# A nanobody and its variants at the surface of a UPF0235 protein

The target is UPF0235 protein F2922_05385 from Actinomycetes bacterium: MRLAIRVKPGASRTEVGGLVGEEIAVAITAQAHDGEANMAAIAALAKALGIGKTRIRIVKGATFRSKVVEISLDPGARSEVMKKIWAMRTIPSHK

The starting binder is a nanobody (VHH) of 121 residues: DVQLVESGGGLVQAGGSLRLSCAASGFSISDADMYWGRQAPGKGREWVSDIQWGDGTTYYASSVKGRFTISRDNAKNTLYLQMNNLKPEDTALYYCVKNLNPGVFSFLFVWGQGTQVTVSS

Computed backbone of the complex, before any changes:
């Protein structure tokens, strides 16, 4: 599955969740120009989803804050990952 | 304009069935990943089911698998959720959601009012 994320570098702490526009926010302490920023974002997302880092790779936006990641999931694992992702975002209840 | 309008909720006794509808306009429902979500009073938002664009592969939350069936009618541009063997814990406001890009989980926030499902014991 693919997931759109917004990386927030230089944060005071690592956090995953909430939305920036339509993208899941991934806050990391690494700076935007650090070559390790992408690895920090993947590690934070992997921890939040309860999966191994090697299941996540950046497929778009490697040099931008808005990224698309590919998440390699066994069929049984997709339901738990989707449950966690869904909980991370706001869904309007009334208009 | 993209719009989604949910209907078919109501009060039903435990063990009963309901079919929810989500009428879509402004896009072709077969070109989108479509989702059902729900929110119970005092609880967070819960993913229920989705149907993927194109071939229509379906996925279900473990709490509803075997009881709920997602489907779509491309000619009517309508998404459905057939809910069988309903339980009190299924009580929630149910709403449908459209994904922005096929195969990428991100959202264009498209909302109706949702449709209330209440399951009495």
């Amino acid at each position: 599955m693919r997931l759109a994320i917004r990386v927030k570098p230089g944060a005071s702490r690592t956090e995953v969740g909430g939305l920036v526009g339509e993208e899941i926010a991934v806050a990391i302490t690494a700076q935007a120009h650090d070559g390790e920023a992408n690895m920090a974002a993947i590690a934070a997302l992997a921890k939040a989803l309860g999966i191994g880092k090697t299941r996540i790779r950046i497929v778009k936006g490697a040099t931008f804050r808005s990224k698309v990641v590919e998440i390699s999931l066994d069929p049984g694992a997709r339901s738990e990952v989707m449950k966690k992702i869904w909980a991370m975002r706001t869904i309007p209840s009334h208009k | 304009d993209v719009q989604l309008v949910e209907s078919g909720g109501g009060l039903v006794q435990a063990g009963g069935s309901l079919r929810l509808s989500c009428a879509a306009s402004g896009f072709s429902i077969s070109d989108a990943d479509m989702y059902w979500g729900r929110q119970a009073p005092g609880k967070g938002r819960e993913w229920v089911s989705d149907i993927q664009w194109g071939d229509g592969t379906t996925y279900y939350a473990s709490s509803v698998k075997g009881r709920f069936t997602i489907s779509r009618d491309n000619a009517k541009n309508t998404l459905y959720l057939q809910m069988n063997n309903l339980k009190p814990e299924d009580t929630a406001l149910y709403y449908c959601v459209k994904n922005l890009n096929p195969g990428v989980f991100s959202f264009l926030f498209v909302w109706g009012q949702g449709t209330q499902v209440t399951v009495s014991s």

The site combines a target helix, which carries R78, S79, M82, I85, W86 and R89, with strand residues R2, L3, A4 and V68 and the loop residue E22. The binder meets the helix with Y35 from CDR1, D50 and Y59 from CDR2, and W47 and Y60 from the framework. Its CDR3 spans helix, strands and loop through V97, V104, F105, F107 and F109. Numbering is sequential along each chain and follows no antibody scheme.

All structures and binding effects described here come from computation, and none from measurement.

## The helix face and the neighbouring loop

The first mutant carries Y35F, at a binder tyrosine that rests against target W86. What the edit produces is a prediction of essentially unaltered binding. The phenylalanine keeps the same contact, which suggests that the hydroxyl adds little. The starting design remains the best design so far.

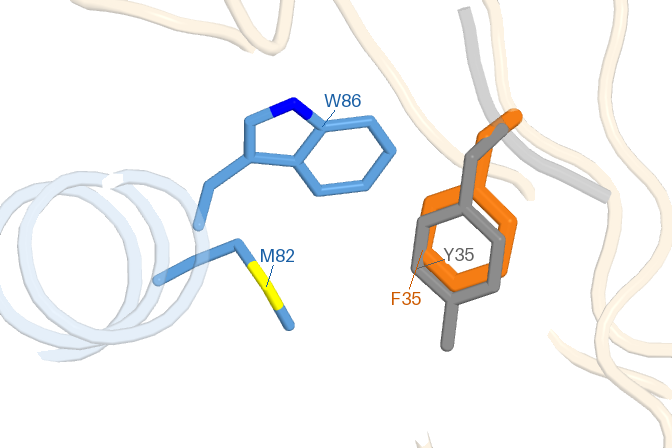
Y35F near target M82 and W86, with the old side chain in gray, the new one in orange and target residues in blue. In every panel, a dashed line is a polar contact in that particular model; the discussion ignores those that don't recur across predictions.

In S28T/L108R, binder S28 has no steady partner on the target, and L108 only grazes target E22. The pair is predicted to leave the binder about as good as before, and is not kept. T28 remains free, while R108 lies against E22 with a backbone hydrogen bond, and binder F109 gains contact with target W86. Even an arginine beside a glutamate need not bring a net benefit, perhaps because water already satisfies both charges.

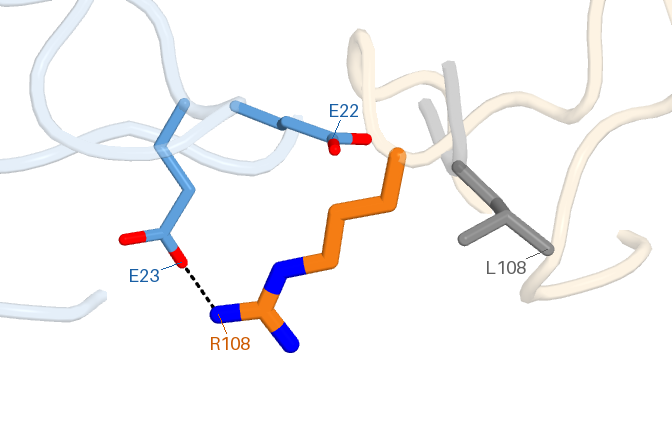
L108R beside target E22 and E23.

Y59Q replaces the binder ring that lies against target R78. Compared with the best design so far, it produces looser computed binding and is set aside. The complex cannot be modelled reliably, so the glutamine's contacts are unknown. An aromatic face is a good partner for arginine, and a flexible, neutral amide is plausibly a poorer one.

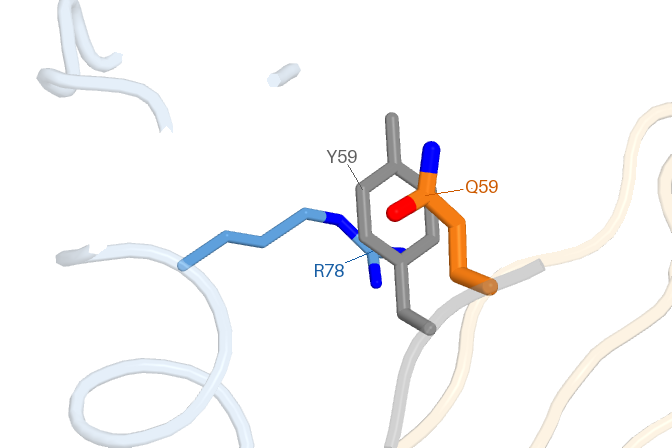
Y59Q beside target R78.

Y59I/F107R removes the same ring together with binder F107, which touches target W86 and R89. Predicted affinity falls far below that of the best design so far, and no dependable arrangement of the complex emerges. A positive charge near R89 and the loss of two aromatic surfaces could each contribute, but their shares cannot be separated.

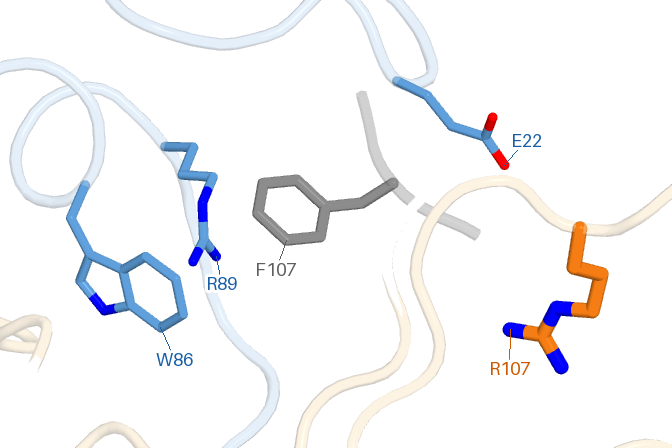
F107R laid onto the earlier design's pose, with target E22, W86 and R89.

Y59E/V97M changes the partner of target R78 again, along with a binder valine that touches target W86. Engineered into the starting design, the pair is expected roughly to preserve binding, and it is not carried forward. E59 still meets R78, and M97 meets W86. Binder F109 gains contact with W86 as Y35 loses it, and binder Y60 loses its backbone hydrogen bond to target S79. Attraction between glutamate and arginine may make up for the missing ring, although the methionine could also be compensating.

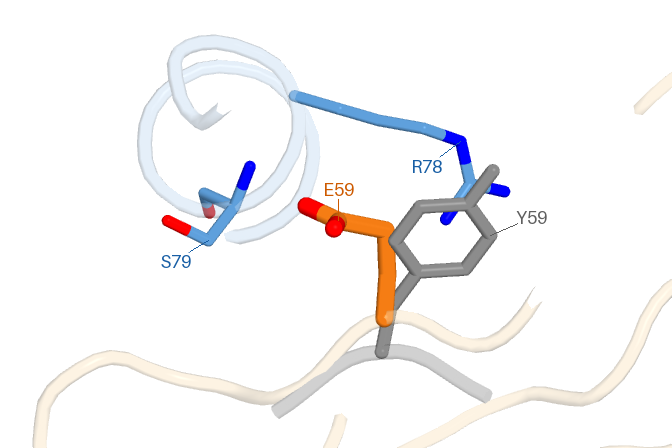
Y59E with target R78 and S79.

## The rim of the interface

S28T/W53R alters two binder positions, in CDR1 and CDR2, that make no steady contact with the target. What it produces in the model is tighter binding, and this mutant becomes the best design so far. Neither new residue settles on the target, but binder V104 now reaches target L3, and F109 reaches target W86. The effect seems indirect, and the contacts do not explain how it arises. Neither edit is tested alone, so the credit belongs to the pair.

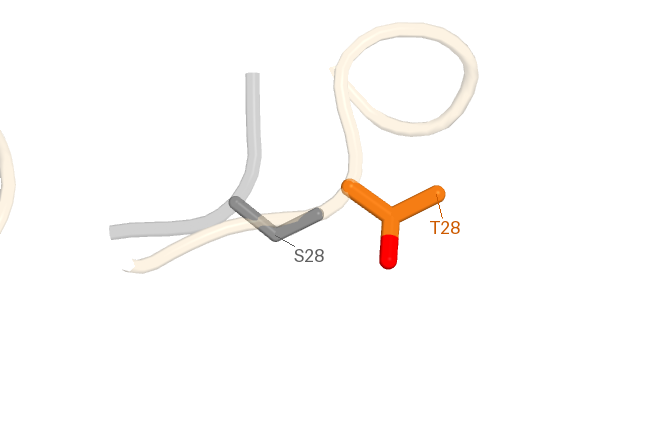
S28T, with no target residue close enough to be drawn.

Y59R/G103D replaces the ring beside target R78 and a CDR3 glycine that brushes target R2. Against the best design so far, it is predicted to make a far poorer binder. The mutant cannot be placed on the target with confidence. Repulsion between the new arginine and R78 is a likely factor, and replacing glycine might also restrict the shape of the binder's loop.

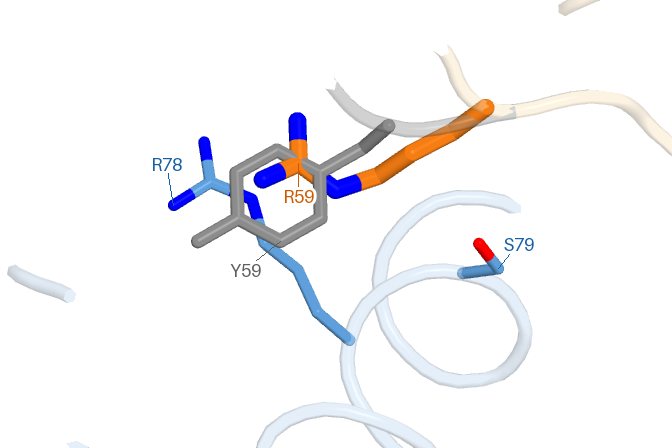
Y59R with target R78 and S79.

L108D puts an acid in place of the binder leucine, which by now rests against target E22. Compared with the best design so far, the edit produces tighter predicted binding, and it is carried forward with S28T/W53R. D108 stays against E22, bringing like charges close together. Binder V104 loses contact with target R2 and L3, and binder W111 with target R89. These changes do not account for the gain. The similar standing of the earlier mutant with arginine here to its parent also gives little support to a simple charge-pairing rule.

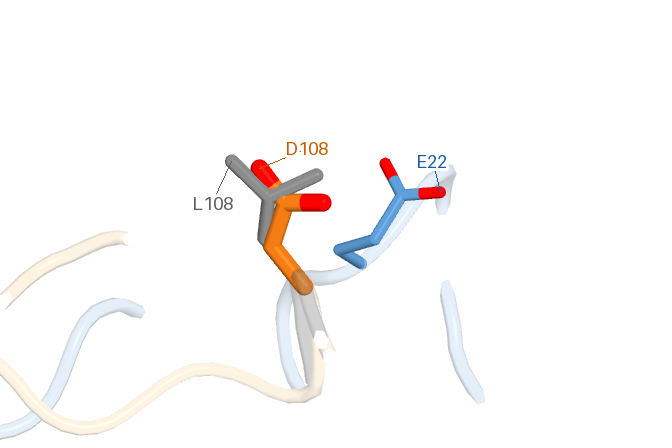
L108D beside target E22.

## The contact surfaces of CDR2 and CDR3

Y59F/F107E removes the hydroxyl from the partner of target R78 and makes binder position 107 acidic. In the best design so far, F107 nestles among target L19, I24, I85, W86 and R89, and its backbone forms a hydrogen bond with that of target E22. The mutant's computed affinity is greatly decreased, and it is dropped. F59 still lies against R78, whereas E107 has no lasting contact. Binder V104 loses target A4 and V68, although V97 gains target W86 and F109 gains target R89. The contacts point toward F107E, since a carboxylate is ill suited to a largely nonpolar pocket, but the edit is not isolated.

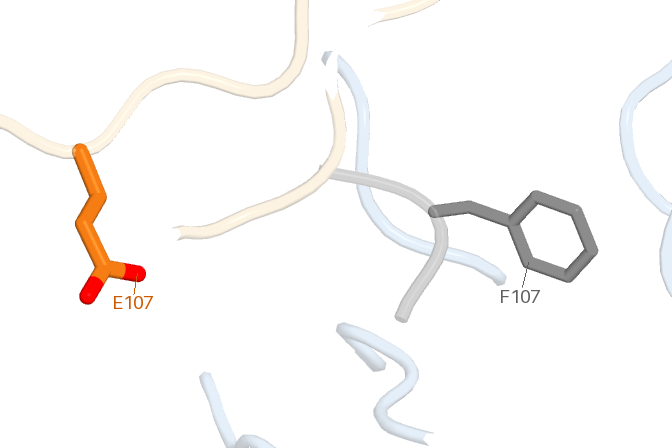
F107E, with the old binder laid onto the new pose and no target residue close enough to be drawn.

D55S changes a CDR2 aspartate with no regular partner on the target. Introduced into the best design so far, it is predicted to preserve binding at about the same level, and it is not retained. The serine also stays clear of the target, consistent with a position that contributes little to recognition.

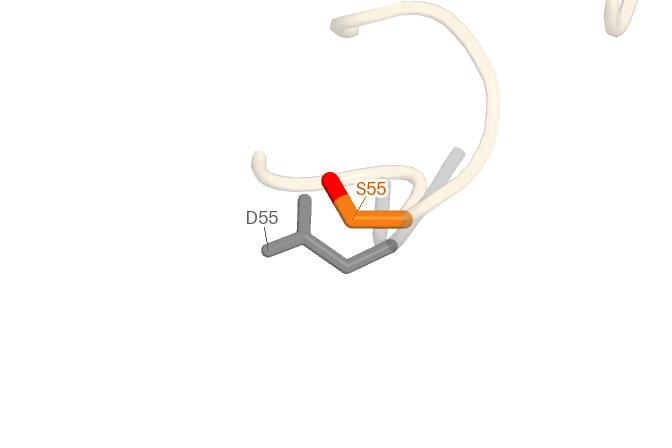
D55S, with no target residue near enough to be shown.

D50F/D108Q removes two binder acids: D50, which forms a salt bridge with target R78, and D108, which sits against target E22. The modelled result is much weaker binding, with no trustworthy structure for the complex. Exchanging a salt bridge for a bulky ring is the most evident chemical cost, though giving up the aspartate at 108 may add to it.

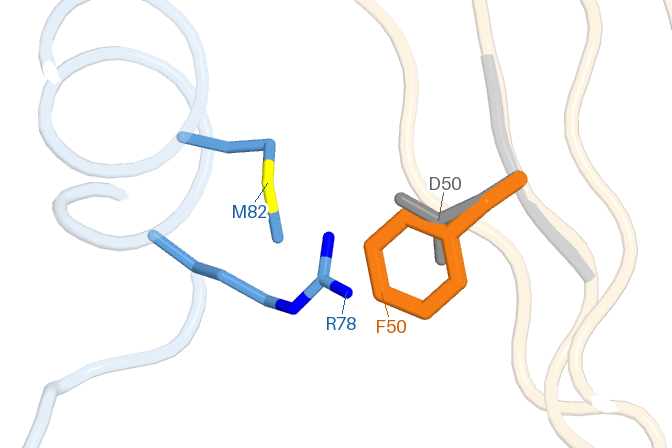
D50F laid onto the earlier design's pose, with target R78 and M82.

## Between the strands and the helix

V104L/F107Y enlarges two CDR3 residues. V104 touches target A4 and V68, and F107 occupies the pocket lined by target L19, I24, I85, W86 and R89. The pair is predicted to leave a poorer binder than the best design so far. L104 adds contacts with target R2 and L3. Y107 keeps the backbone bond to target E22 and now leans on that residue, but it loses I85 and W86. The hydroxyl may draw the ring away from the helix, although a cost from the larger leucine cannot be excluded.

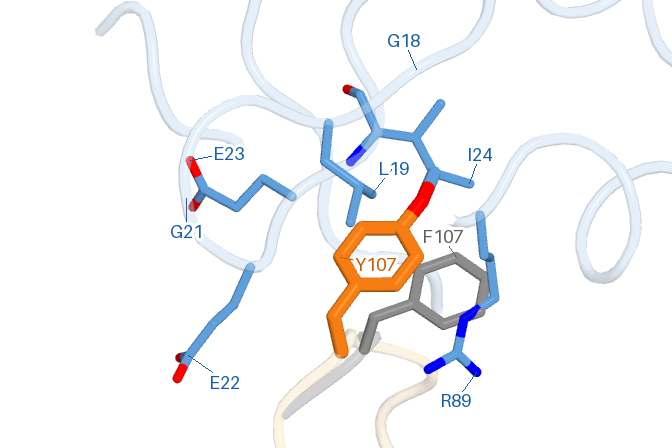
F107Y among target L19, E22, I24, R89 and their neighbours.

F105Y/F107W changes the same pocket residue together with binder F105, whose backbone forms hydrogen bonds with those of target R2 and A4 while its ring contacts target L3, M82, I85 and W86. Compared with the best design so far, the mutant shows far looser computed binding. Y105 keeps the backbone bonds but loses I85 and W86. W107 keeps the pocket contacts but loses the backbone bond to target E22. Binder V104 also parts from A4, and binder F109 from W86. The two larger rings probably prevent CDR3 from seating as it did.

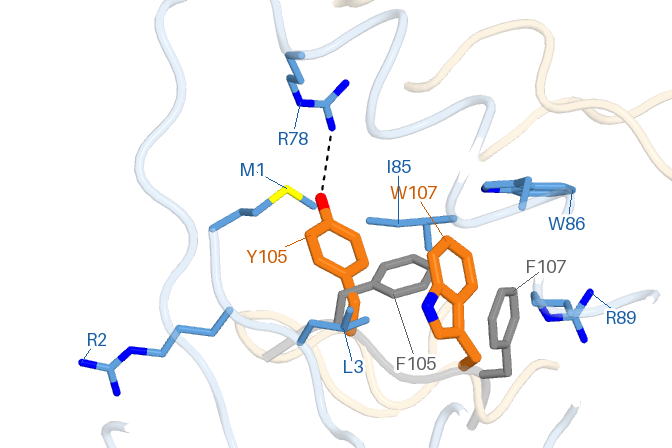
F105Y/F107W with target M1, R2, L3, R78, I85, W86 and R89.

F105Y alone adds just a hydroxyl to the ring that sits between target L3 and the helix. Engineered into the best design so far, it is expected to loosen binding, and it is not kept. Y105 retains all the phenylalanine's contacts, touches target M1 as well, and forms a hydrogen bond to target W86, so the contacts alone do not explain the loss. Taking the hydroxyl out of water may cost more than the new bond returns. The larger predicted loss with F105Y/F107W implies that the tryptophan does further harm in that pair.

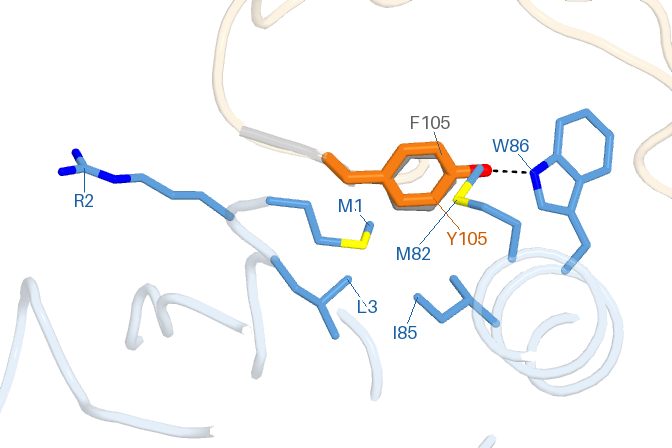
F105Y among target M1, R2, L3, M82, I85 and W86.

## Along the helix

Y35F/Q52E revisits the binder tyrosine against target W86 and changes a CDR2 glutamine that only skims target R78. Predicted affinity is increased, and both edits join the best design so far. F35 keeps its contact with W86, while E52 makes no steady contact. Y35F alone made little difference in the starting design, which hints at a role for Q52E, perhaps through longer-range attraction to R78. The background has since changed, however, so the gain can be assigned only to the pair.

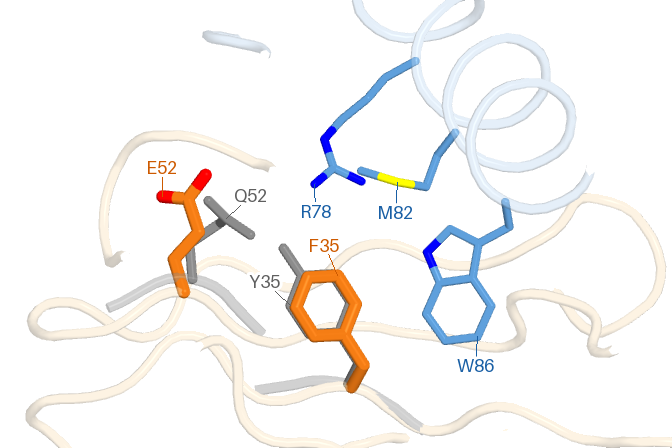
Y35F/Q52E with target R78, M82 and W86.

G103S/F107Y alters the binder glycine at the fringe of target R2 and the ring lodged among target L19, I24, I85, W86 and R89. What it produces is far weaker predicted binding, and the position of the binder becomes uncertain. Both mutants containing Y107 thus fare poorly, as would be expected if the pocket disfavors a hydroxyl. The serine may also disturb a loop conformation that glycine allows.

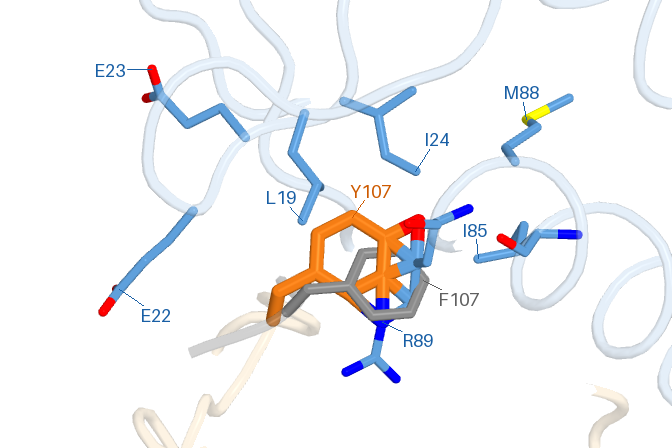
F107Y with target L19, E22, E23, I24, I85, M88 and R89.

Y59R, now on its own, replaces the binder tyrosine lying against target R78. It is predicted to leave a far poorer binder than the best design so far, and is discarded. No reliable bound structure is obtained. The likely reason is that the edit both removes the ring and sets one positive charge against another. The earlier result for Y59R/G103D therefore need not owe anything to G103D.

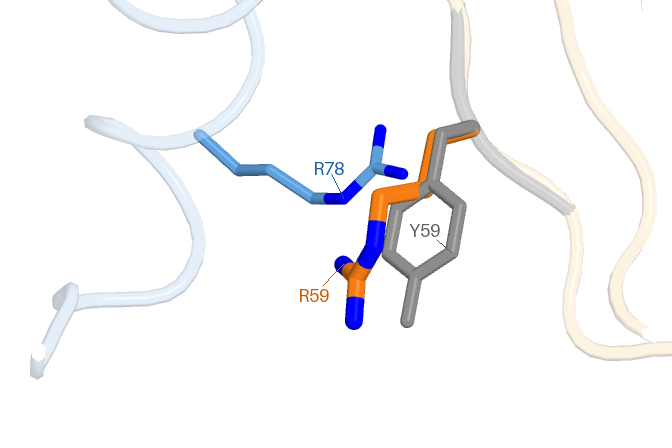
Y59R laid onto the earlier design's pose, beside target R78.

## The interface as a whole

The best design overall carries S28T/Y35F/Q52E/W53R/L108D: DVQLVESGGGLVQAGGSLRLSCAASGFTISDADMFWGRQAPGKGREWVSDIERGDGTTYYASSVKGRFTISRDNAKNTLYLQMNNLKPEDTALYYCVKNLNPGVFSFDFVWGQGTQVTVSS

It is predicted to bind far better than the starting design, and its interface is modelled with confidence.

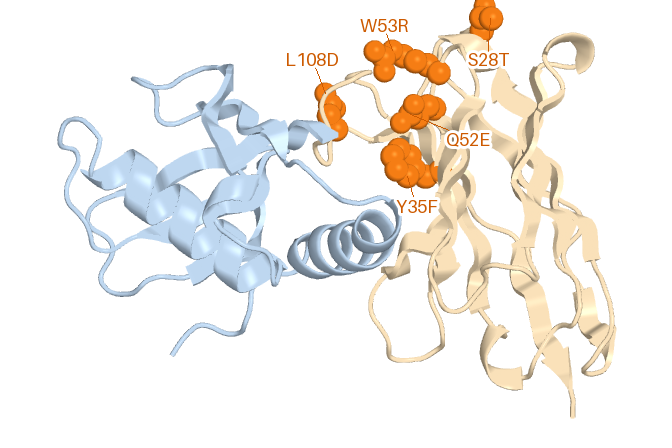
The whole final complex, with the target in pale blue, the binder in pale orange and the side chains that differ from the start as orange spheres.

The predictions favor a binder that presents two plain aromatic rings from CDR3. F105 fits between target L3 and the helix while its backbone pairs with target R2 and A4. F107 fills the pocket bounded by target L19, I24, I85, W86 and R89 while its backbone bonds to target E22. Around these, binder F35, W47, F109 and W111 cover target W86 with aromatic surface, and the compact V104 meets target A4 and V68. Target R78 is well served by an acid at binder position 50 and a tyrosine at 59, with binder Y60 making a backbone hydrogen bond to target S79 nearby.

The predictions disfavor arginine or glutamine at binder position 59 and a hydroxyl at 105. Every mutant that replaces D50, G103 or F107 also fares worse, although each carries a second edit. The computed gains come from conservative or peripheral edits, and they tolerate like charges where binder D108 approaches target E22 and binder R45 approaches target R89. Added contacts are no assurance of improvement, and the favored designs keep the aromatic core and the salt bridge intact while varying the rim.